# Designing a minibinder for the terminase large subunit

The target is the terminase large subunit: MSFSSARNSGRDIAAGFSPPRRMPISEAVRKFMRVPKGAGNSVPWDPELTPYIIEPMNCLSSREYDAVIFVGPARTGKTIGLIDGWIVYTIVCDPSDMLVVQMTEDKAREHSKKRLDRTFRSSAAVKKRMSPRRNDNNVHDKTFRDGSFLKIGWPSVNIMSSSDYRFVALTDYDRFPENIDSEGDGFSLASKRTTTFMSAGMTLVESSPGRDICDTK

The starting minibinder is: ETIFETLKEILEKFDEDDDDDIKSKEVETKDYKLRIVSNGDFIVVYVRPKDPEDLPLVVNYLIRRFKRKFQ

Co-folded model of the target and the binder:
Amino acid sequence: MSFSSARNSGRDIAAGFSPPRRMPISEAVRKFMRVPKGAGNSVPWDPELTPYIIEPMNCLSSREYDAVIFVGPARTGKTIGLIDGWIVYTIVCDPSDMLVVQMTEDKAREHSKKRLDRTFRSSAAVKKRMSPRRNDNNVHDKTFRDGSFLKIGWPSVNIMSSSDYRFVALTDYDRFPENIDSEGDGFSLASKRTTTFMSAGMTLVESSPGRDICDTK
Amino acid sequence: ETIFETLKEILEKFDEDDDDDIKSKEVETKDYKLRIVSNGDFIVVYVRPKDPEDLPLVVNYLIRRFKRKFQ
Repeated sequence: MSFSSARNSGRDIAAGFSPPRRMPISEAVRKFMRVPKGAGNSVPWDPELTPYIIEPMNCLSSREYDAVIFVGPARTGKTIGLIDGWIVYTIVCDPSDMLVVQMTEDKAREHSKKRLDRTFRSSAAVKKRMSPRRNDNNVHDKTFRDGSFLKIGWPSVNIMSSSDYRFVALTDYDRFPENIDSEGDGFSLASKRTTTFMSAGMTLVESSPGRDICDTK
Repeated sequence: ETIFETLKEILEKFDEDDDDDIKSKEVETKDYKLRIVSNGDFIVVYVRPKDPEDLPLVVNYLIRRFKRKFQ
């Protein structure tokens, strides 16, 4: 009865109410996520390597805000802690429908196969939540035991306008087309996916500003 | 004061202080809640707008400004 279970009786007070207790995302990631290393190895996630990512991670679940916009280089830990960490937290601690948008179809496939599949296999907690059906773990569409859904997609109207999601992550957003299939900008399309959830929804925008080649040695 | 005016003012004050420490500011009005955290490497903006349709304008402004700042 600790995780969401009392809410099966709905929102009515007559059936009882016991909201789930959620740990901070940074604690969930320390506990449940390992960082893949080559050759099938993995290591624990180390928050001391990227200490400034802790607050952005924890704000994704605090319900104080509707959006988090992170602009910074990869060395800040945004890819591992902020993006992949939020995905693992959602699967394990707060199961919900989630959309993760990479800038292209190839980048979405790469994220799913090279990072997420490896991260999921190295996490006992995530494996317990994965569907026993092999066909439920596809490259762009992942369905978990509790029926929650993870979409790993790219900027297209078919992806960004067809379903509602409680959580949306827009990655490399500065690389998105300015207008997606003549229907508007990516953030406008994506943010409407969370409106049904009101204050329980969250949208992350993550971007790395480009640097000129002249900064190379 | 609009969320854009507030955001602009805070970022201009951050630019005036050129030490390498983390800078932060939080503003809450009846219309929105805004928190900004930055150092020389990154900027994070946390926002709860009065209207979700205000968010695309905020995001686009931040991306445009941050591209200029980090070039």

Every structure here is a prediction, and each effect on binding is computed from the modelled interface rather than measured.

## Val47Ile and Pro56Phe

The first variant, Val47Ile with Pro56Phe, is predicted to be neutral, so the starting design remains the baseline. Position 47, on the binder's third strand, hydrogen-bonds to target Asp66 and Ala67 through its backbone, which isoleucine does too. On the binder's second helix, Phe56 trades proline's contacts with target Phe187 and Ser188 for Asp185.

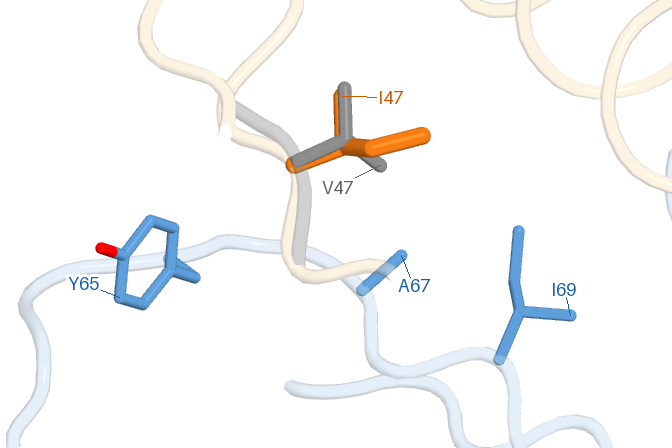
Val47Ile, with the old side chain in gray, the new one in orange and target Tyr65, Ala67 and Ile69 in blue. Here and below, any dashes link polar atoms that lie close in one sampled model; the text counts only contacts that most of the models share.

## Glu26Gln, Arg35His, Asp41Glu and Lys67Arg

These swaps also come out neutral in the prediction. On the binder's second strand, His35 gives up arginine's salt bridge to target Glu55, suggesting that the bridge is dispensable. Binder Glu41 preserves a salt bridge to target Arg75, binder Arg67 hydrogen-bonds to target Asp174's backbone, and binder position 26 stays peripheral.

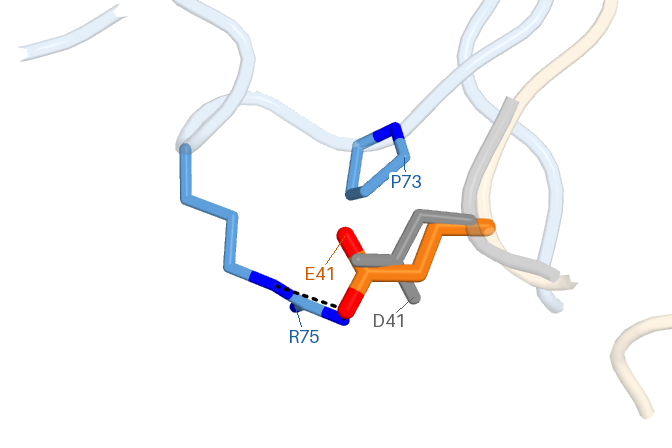
Asp41Glu beside target Pro73 and Arg75.

## Val37Asn, Ile43Phe, Val47Trp and Arg48Gly

This variant is predicted to be strongly deleterious. The binder shifts, and its positions 43, 47 and 48 lose their hydrogen bonds to the target backbone. Binder Phe43 now lies against target Glu55, Pro56 and Phe70, while binder Trp47 and Asn37 meet target Tyr65 and Tyr52, respectively. Bulky rings may disrupt the strand pairing, though no swap is isolated.

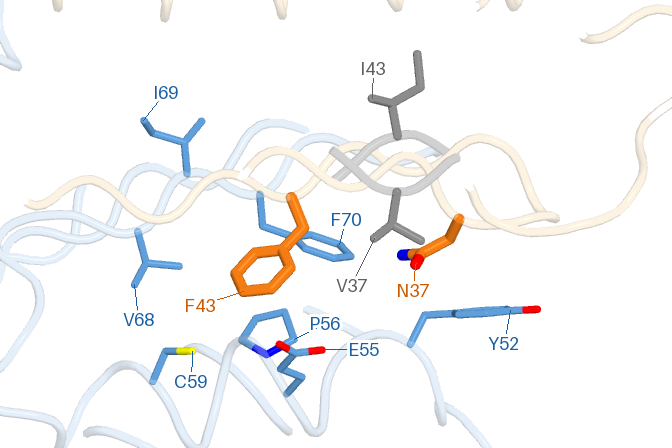
Ile43Phe and Val37Asn near target Tyr52, Glu55, Pro56 and Phe70, with the old binder laid onto the new pose.

## Lys33Tyr, Tyr46Trp, Val47Phe and Val59Met

A large deleterious effect is predicted for this set. The binder's new aromatics keep their predecessors' partners, and its Met59 exchanges target Phe187 for Tyr173. Elsewhere, binder Arg35, Phe42 and Pro49 lose touch with target Tyr65, Thr76 and Asp66, respectively. Crowding is plausible, but the contacts do not explain so large a drop.

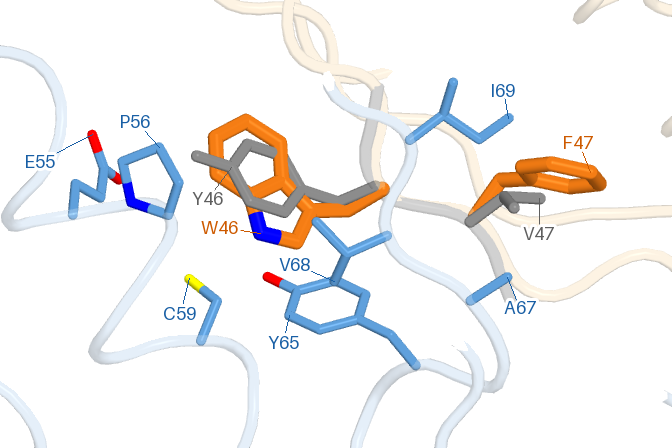
Tyr46Trp and Val47Phe among target Glu55, Cys59, Tyr65 and Ile69.

## Arg35Ile and Ile43Val

Arg35Ile with Ile43Val is predicted to be deleterious. Binder Val43 keeps the backbone bond to target Val71, but binder Ile35 cannot form the salt bridge to target Glu55. Histidine lost that bridge without evident cost, so other losses may matter more: binder Pro49 and Leu55 part from target Asp66 and Ala67.

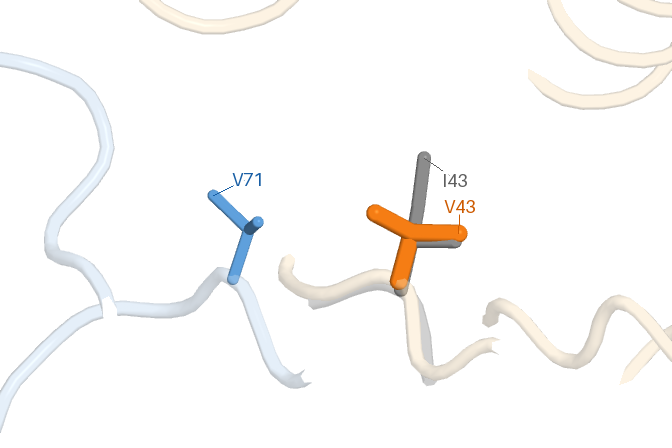
Ile43Val next to target Val71.

## Leu62Arg and Phe70Met

The prediction for Leu62Arg with Phe70Met is strongly deleterious. On the binder's second helix, Leu62 rested on target Ile69 and Phe70 on target Pro209. Now the binder moves, its Arg62 reaches target Thr195, and its Met70 has no lasting partner. A charge probably suits the hydrophobic Ile69 site poorly, although either swap could contribute.

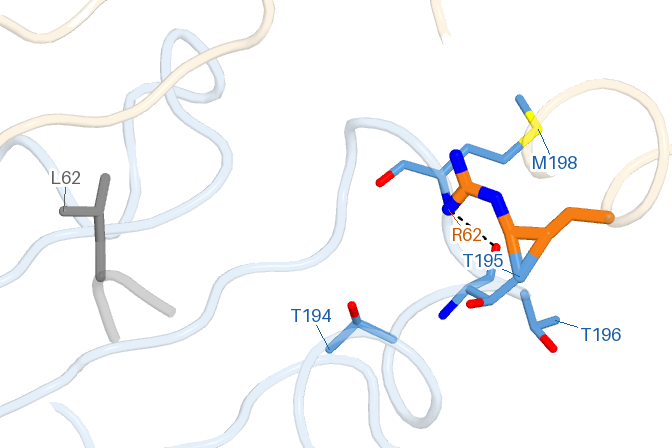
Leu62Arg near target Thr194, Thr195 and Met198, with the old binder laid onto the new pose.

## Ile22Pro, Arg35Ile, Tyr46Arg and Glu53Gln

Together these are predicted to be deleterious. Binder Arg46 takes over the salt bridge to target Glu55 from position 35, but lacks tyrosine's contacts with target Pro56 and Val68. Binder Pro22 lets go of target Tyr52, and binder position 53 stays unengaged. The cost may be spread over several lost contacts.

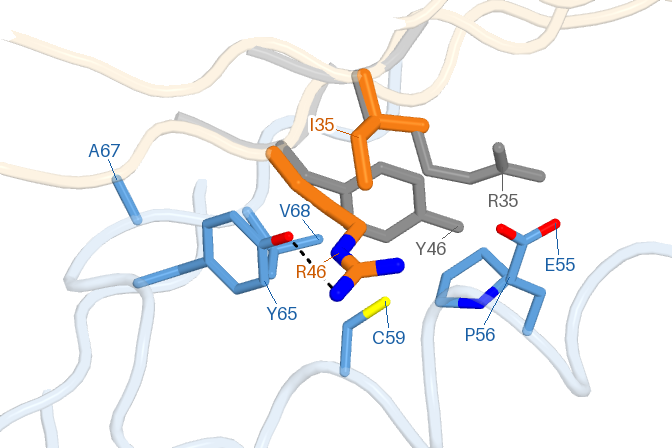
Tyr46Arg and Arg35Ile facing target Glu55, Cys59 and Tyr65.

## Lys33Phe, Arg35Ile, Tyr46Lys and Arg48Lys

This combination is predicted to be severely deleterious. Binder Lys46 and Lys48 form salt bridges with target Glu55 and Asp66, but contact with target Pro56 and Val68 goes, as does the hydrogen bond to target Glu64. Binder Phe33 and Ile35 still touch target Tyr65. New charge pairs alone do not ensure a better modelled interface.

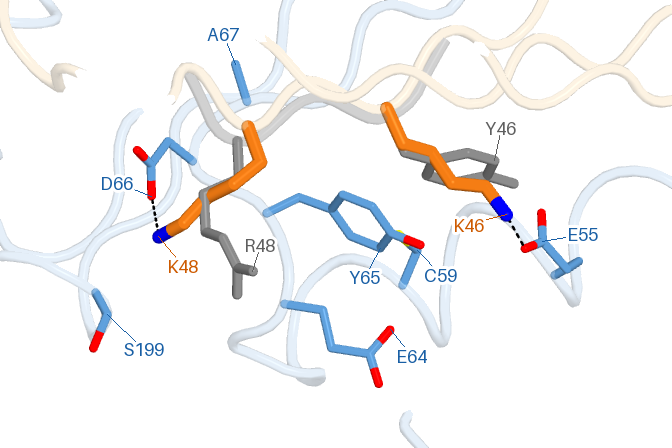
Tyr46Lys and Arg48Lys with target Glu55, Tyr65 and Asp66.

## Val45Ala and Phe66Trp

Val45Ala with Phe66Trp is predicted to be beneficial and becomes the baseline. Where binder Phe66 touched only target Val71, tryptophan also covers Gly72, Pro73 and Pro209. Its broad ring probably suits these glycine and proline surfaces. Binder Ala45 retains valine's backbone bond and packing with target Ile69, and its share of the gain is unknown.

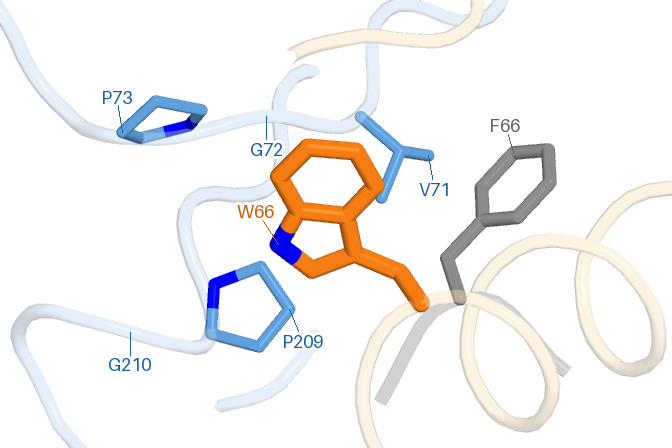
Phe66Trp against target Val71, Gly72, Pro73 and Pro209.

## Tyr46Arg and Trp66Val

Against the new baseline, Tyr46Arg with Trp66Val is predicted to be deleterious. Binder Val66 no longer reaches target Gly72 or Pro73, while binder Arg46 gains a salt bridge to target Glu55 but leaves Pro56. This fits a preference for a large ring at 66, though the arginine may share the blame.

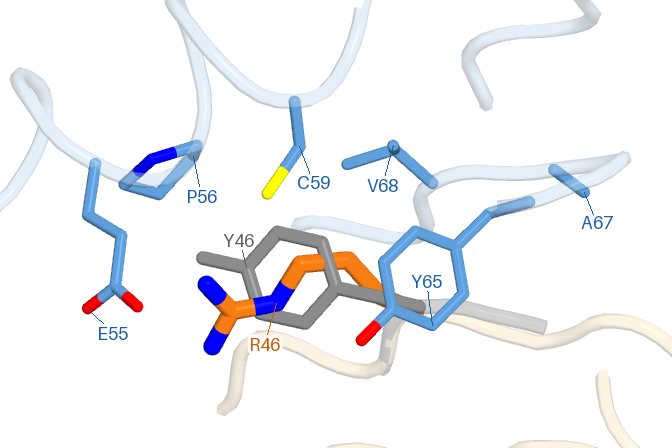
Tyr46Arg near target Glu55, Pro56 and Tyr65.

## Phe42Ile, Val47Ala, Pro56Ser and Val59Ile

These swaps are predicted to be beneficial, and all join the baseline. Binder Pro56 leaned on target Phe187, whereas serine hydrogen-bonds to target Asp185 and Ser188, a plausible fit for a small hydroxyl group. Binder Ile59 keeps the hydrophobic patch of target Ile69, Tyr173, Phe187 and Val205, and binder Ile42 and Ala47 also retain their partners. No single swap can take the credit.

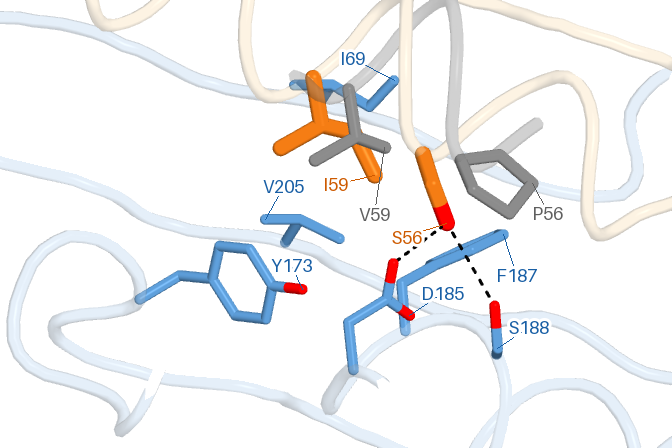
Val59Ile and Pro56Ser with target Ile69, Asp185, Phe187 and Ser188.

## Arg35Asp, Asn39Gly, Ile43Thr and Ala47Ile

The predicted effect is neutral, so the baseline stands. Binder Asp35 puts a like charge beside target Glu55, perhaps offset by binder Tyr46 regaining a hydrogen bond to that residue. Binder Thr43 and Ile47 maintain the backbone pairing, and binder Gly39 loses only a glancing contact with target Tyr52.

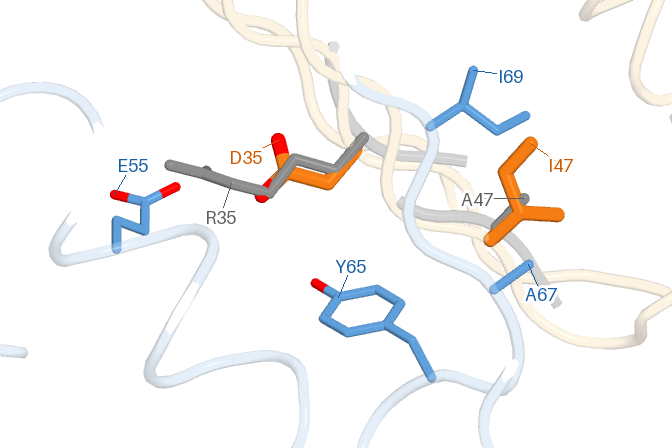
Ala47Ile and Arg35Asp alongside target Glu55, Tyr65 and Ala67.

## Tyr46Ala and Gln71Pro

Tyr46Ala with Gln71Pro is predicted to be neutral. Binder Ala46 keeps target Cys59 and Tyr65 but falls short of Glu55, Pro56 and Val68, and the binder's last residue releases target Gly210. The tyrosine ring appears optional here, so its lost packing alone may not explain the arginine and lysine results.

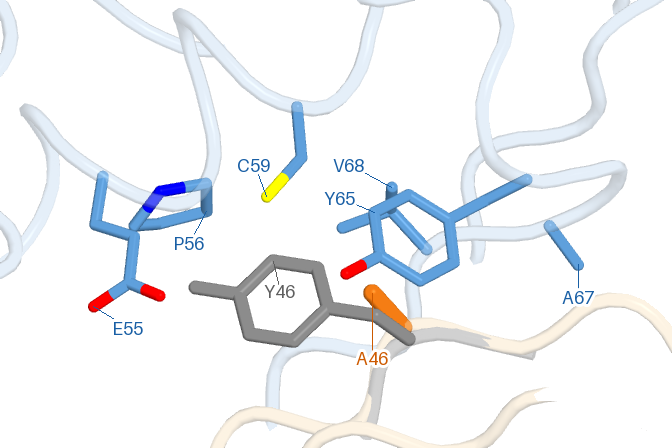
Tyr46Ala opposite target Cys59, Tyr65 and Val68.

## Lys25Glu, Ser38Met, Glu53Asp and Gln71Ser

This set is neutral for predicted binding. Binder positions 25 and 38 have no persistent target partner before or after. Binder Asp53 adds a hydrogen bond to target Ser188, and binder Ser71 moves from target Gly210 to Arg211, with no net gain.

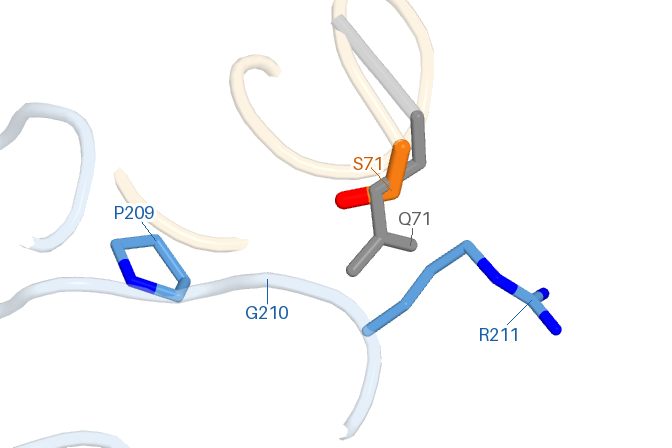
Gln71Ser by target Pro209, Gly210 and Arg211.

## Pro52Leu and Glu53Gln

Pro52Leu with Glu53Gln yields a neutral prediction. At the start of the binder's second helix, faint contacts firm up, with Leu52 on target Ser191 and Gln53 on target Lys192. This polar edge seems to offer little reward for extra packing.

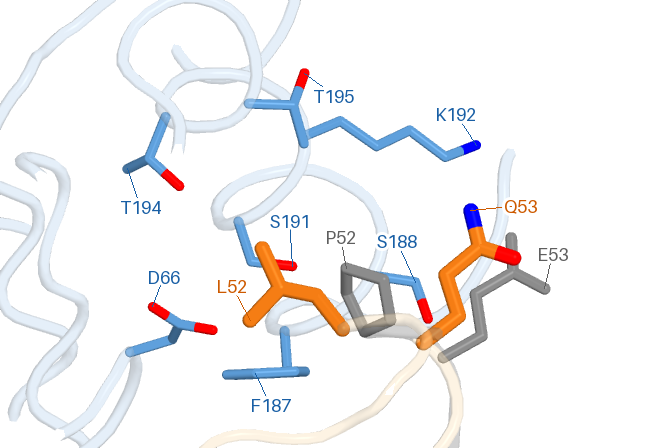
Pro52Leu and Glu53Gln near target Phe187, Ser191 and Lys192.

## Thr6Ala, Lys30Asp, Val44Thr and Glu53Lys

This variant is predicted to be neutral. Binder Thr44, shaped much like valine, still nestles against target Pro56 and Phe70. Binder positions 6 and 30 make no stable target contact, and its Lys53 only grazes target Ser188, which may explain why reversing charges matters little.

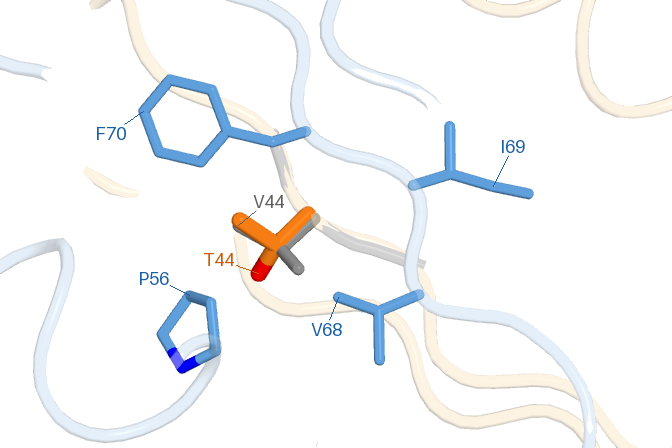
Val44Thr beside target Pro56 and Phe70.

## Ile43Arg and Tyr46Leu

Ile43Arg with Tyr46Leu is predicted to be neutral, leaving the baseline unchanged. Binder Arg43 loses side-chain packing against target Val71 but keeps the backbone bond, apparently the more important interaction. Binder Leu46 covers tyrosine's site except for target Pro56.

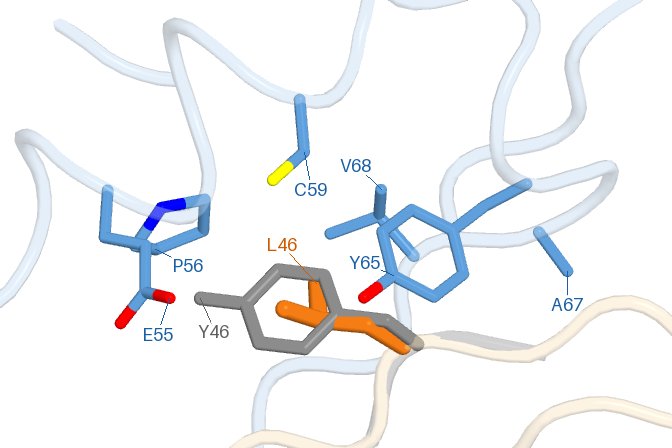
Tyr46Leu among target Glu55, Cys59, Tyr65 and Val68.

## The final design

The best design carries Phe42Ile, Val45Ala, Val47Ala, Pro56Ser, Val59Ile and Phe66Trp. Its interface is confidently modelled, and its predicted binding is far better than the starting design's.

Its sequence is: ETIFETLKEILEKFDEDDDDDIKSKEVETKDYKLRIVSNGDIIVAYARPKDPEDLSLVINYLIRRWKRKFQ

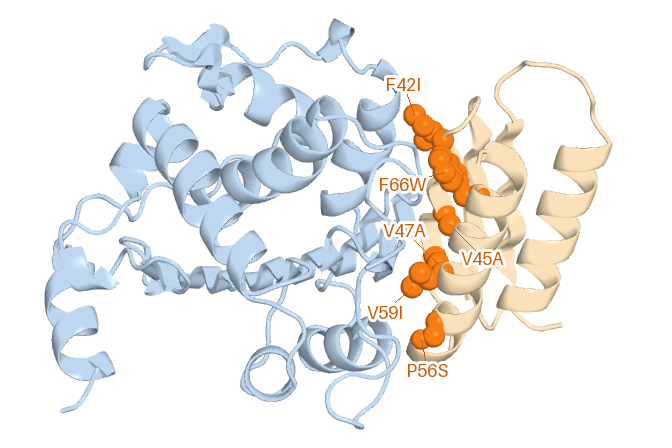
The final complex, with the target in pale blue, the binder in pale orange and the changed side chains as orange spheres.

## What this target wants

The predictions favor a binder strand that pairs with the target's Asp66 to Val71 stretch through the backbone of binder positions 43, 45 and 47. Alanine suffices at 45 and 47, and 43 accepts isoleucine, threonine or arginine. Alongside, binder Ile42 and Val44 cover target Tyr52, Pro56 and Phe70, while binder position 46 tolerates tyrosine, leucine or alanine.

On the binder's second helix, they favor a small hydrogen-bonding residue at 56, aliphatic side chains at 59 and 62 over target Ile69, and tryptophan at 66 against target Pro73 and Pro209.

They disfavor variants with aromatics at binder 43 or 47, isoleucine at 35, tryptophan or a positive charge at 46, or arginine at 62. Since every swap came with others, these preferences are inferences. Overall, the predictions reward intact strand pairing and well-fitted helix packing more consistently than added salt bridges.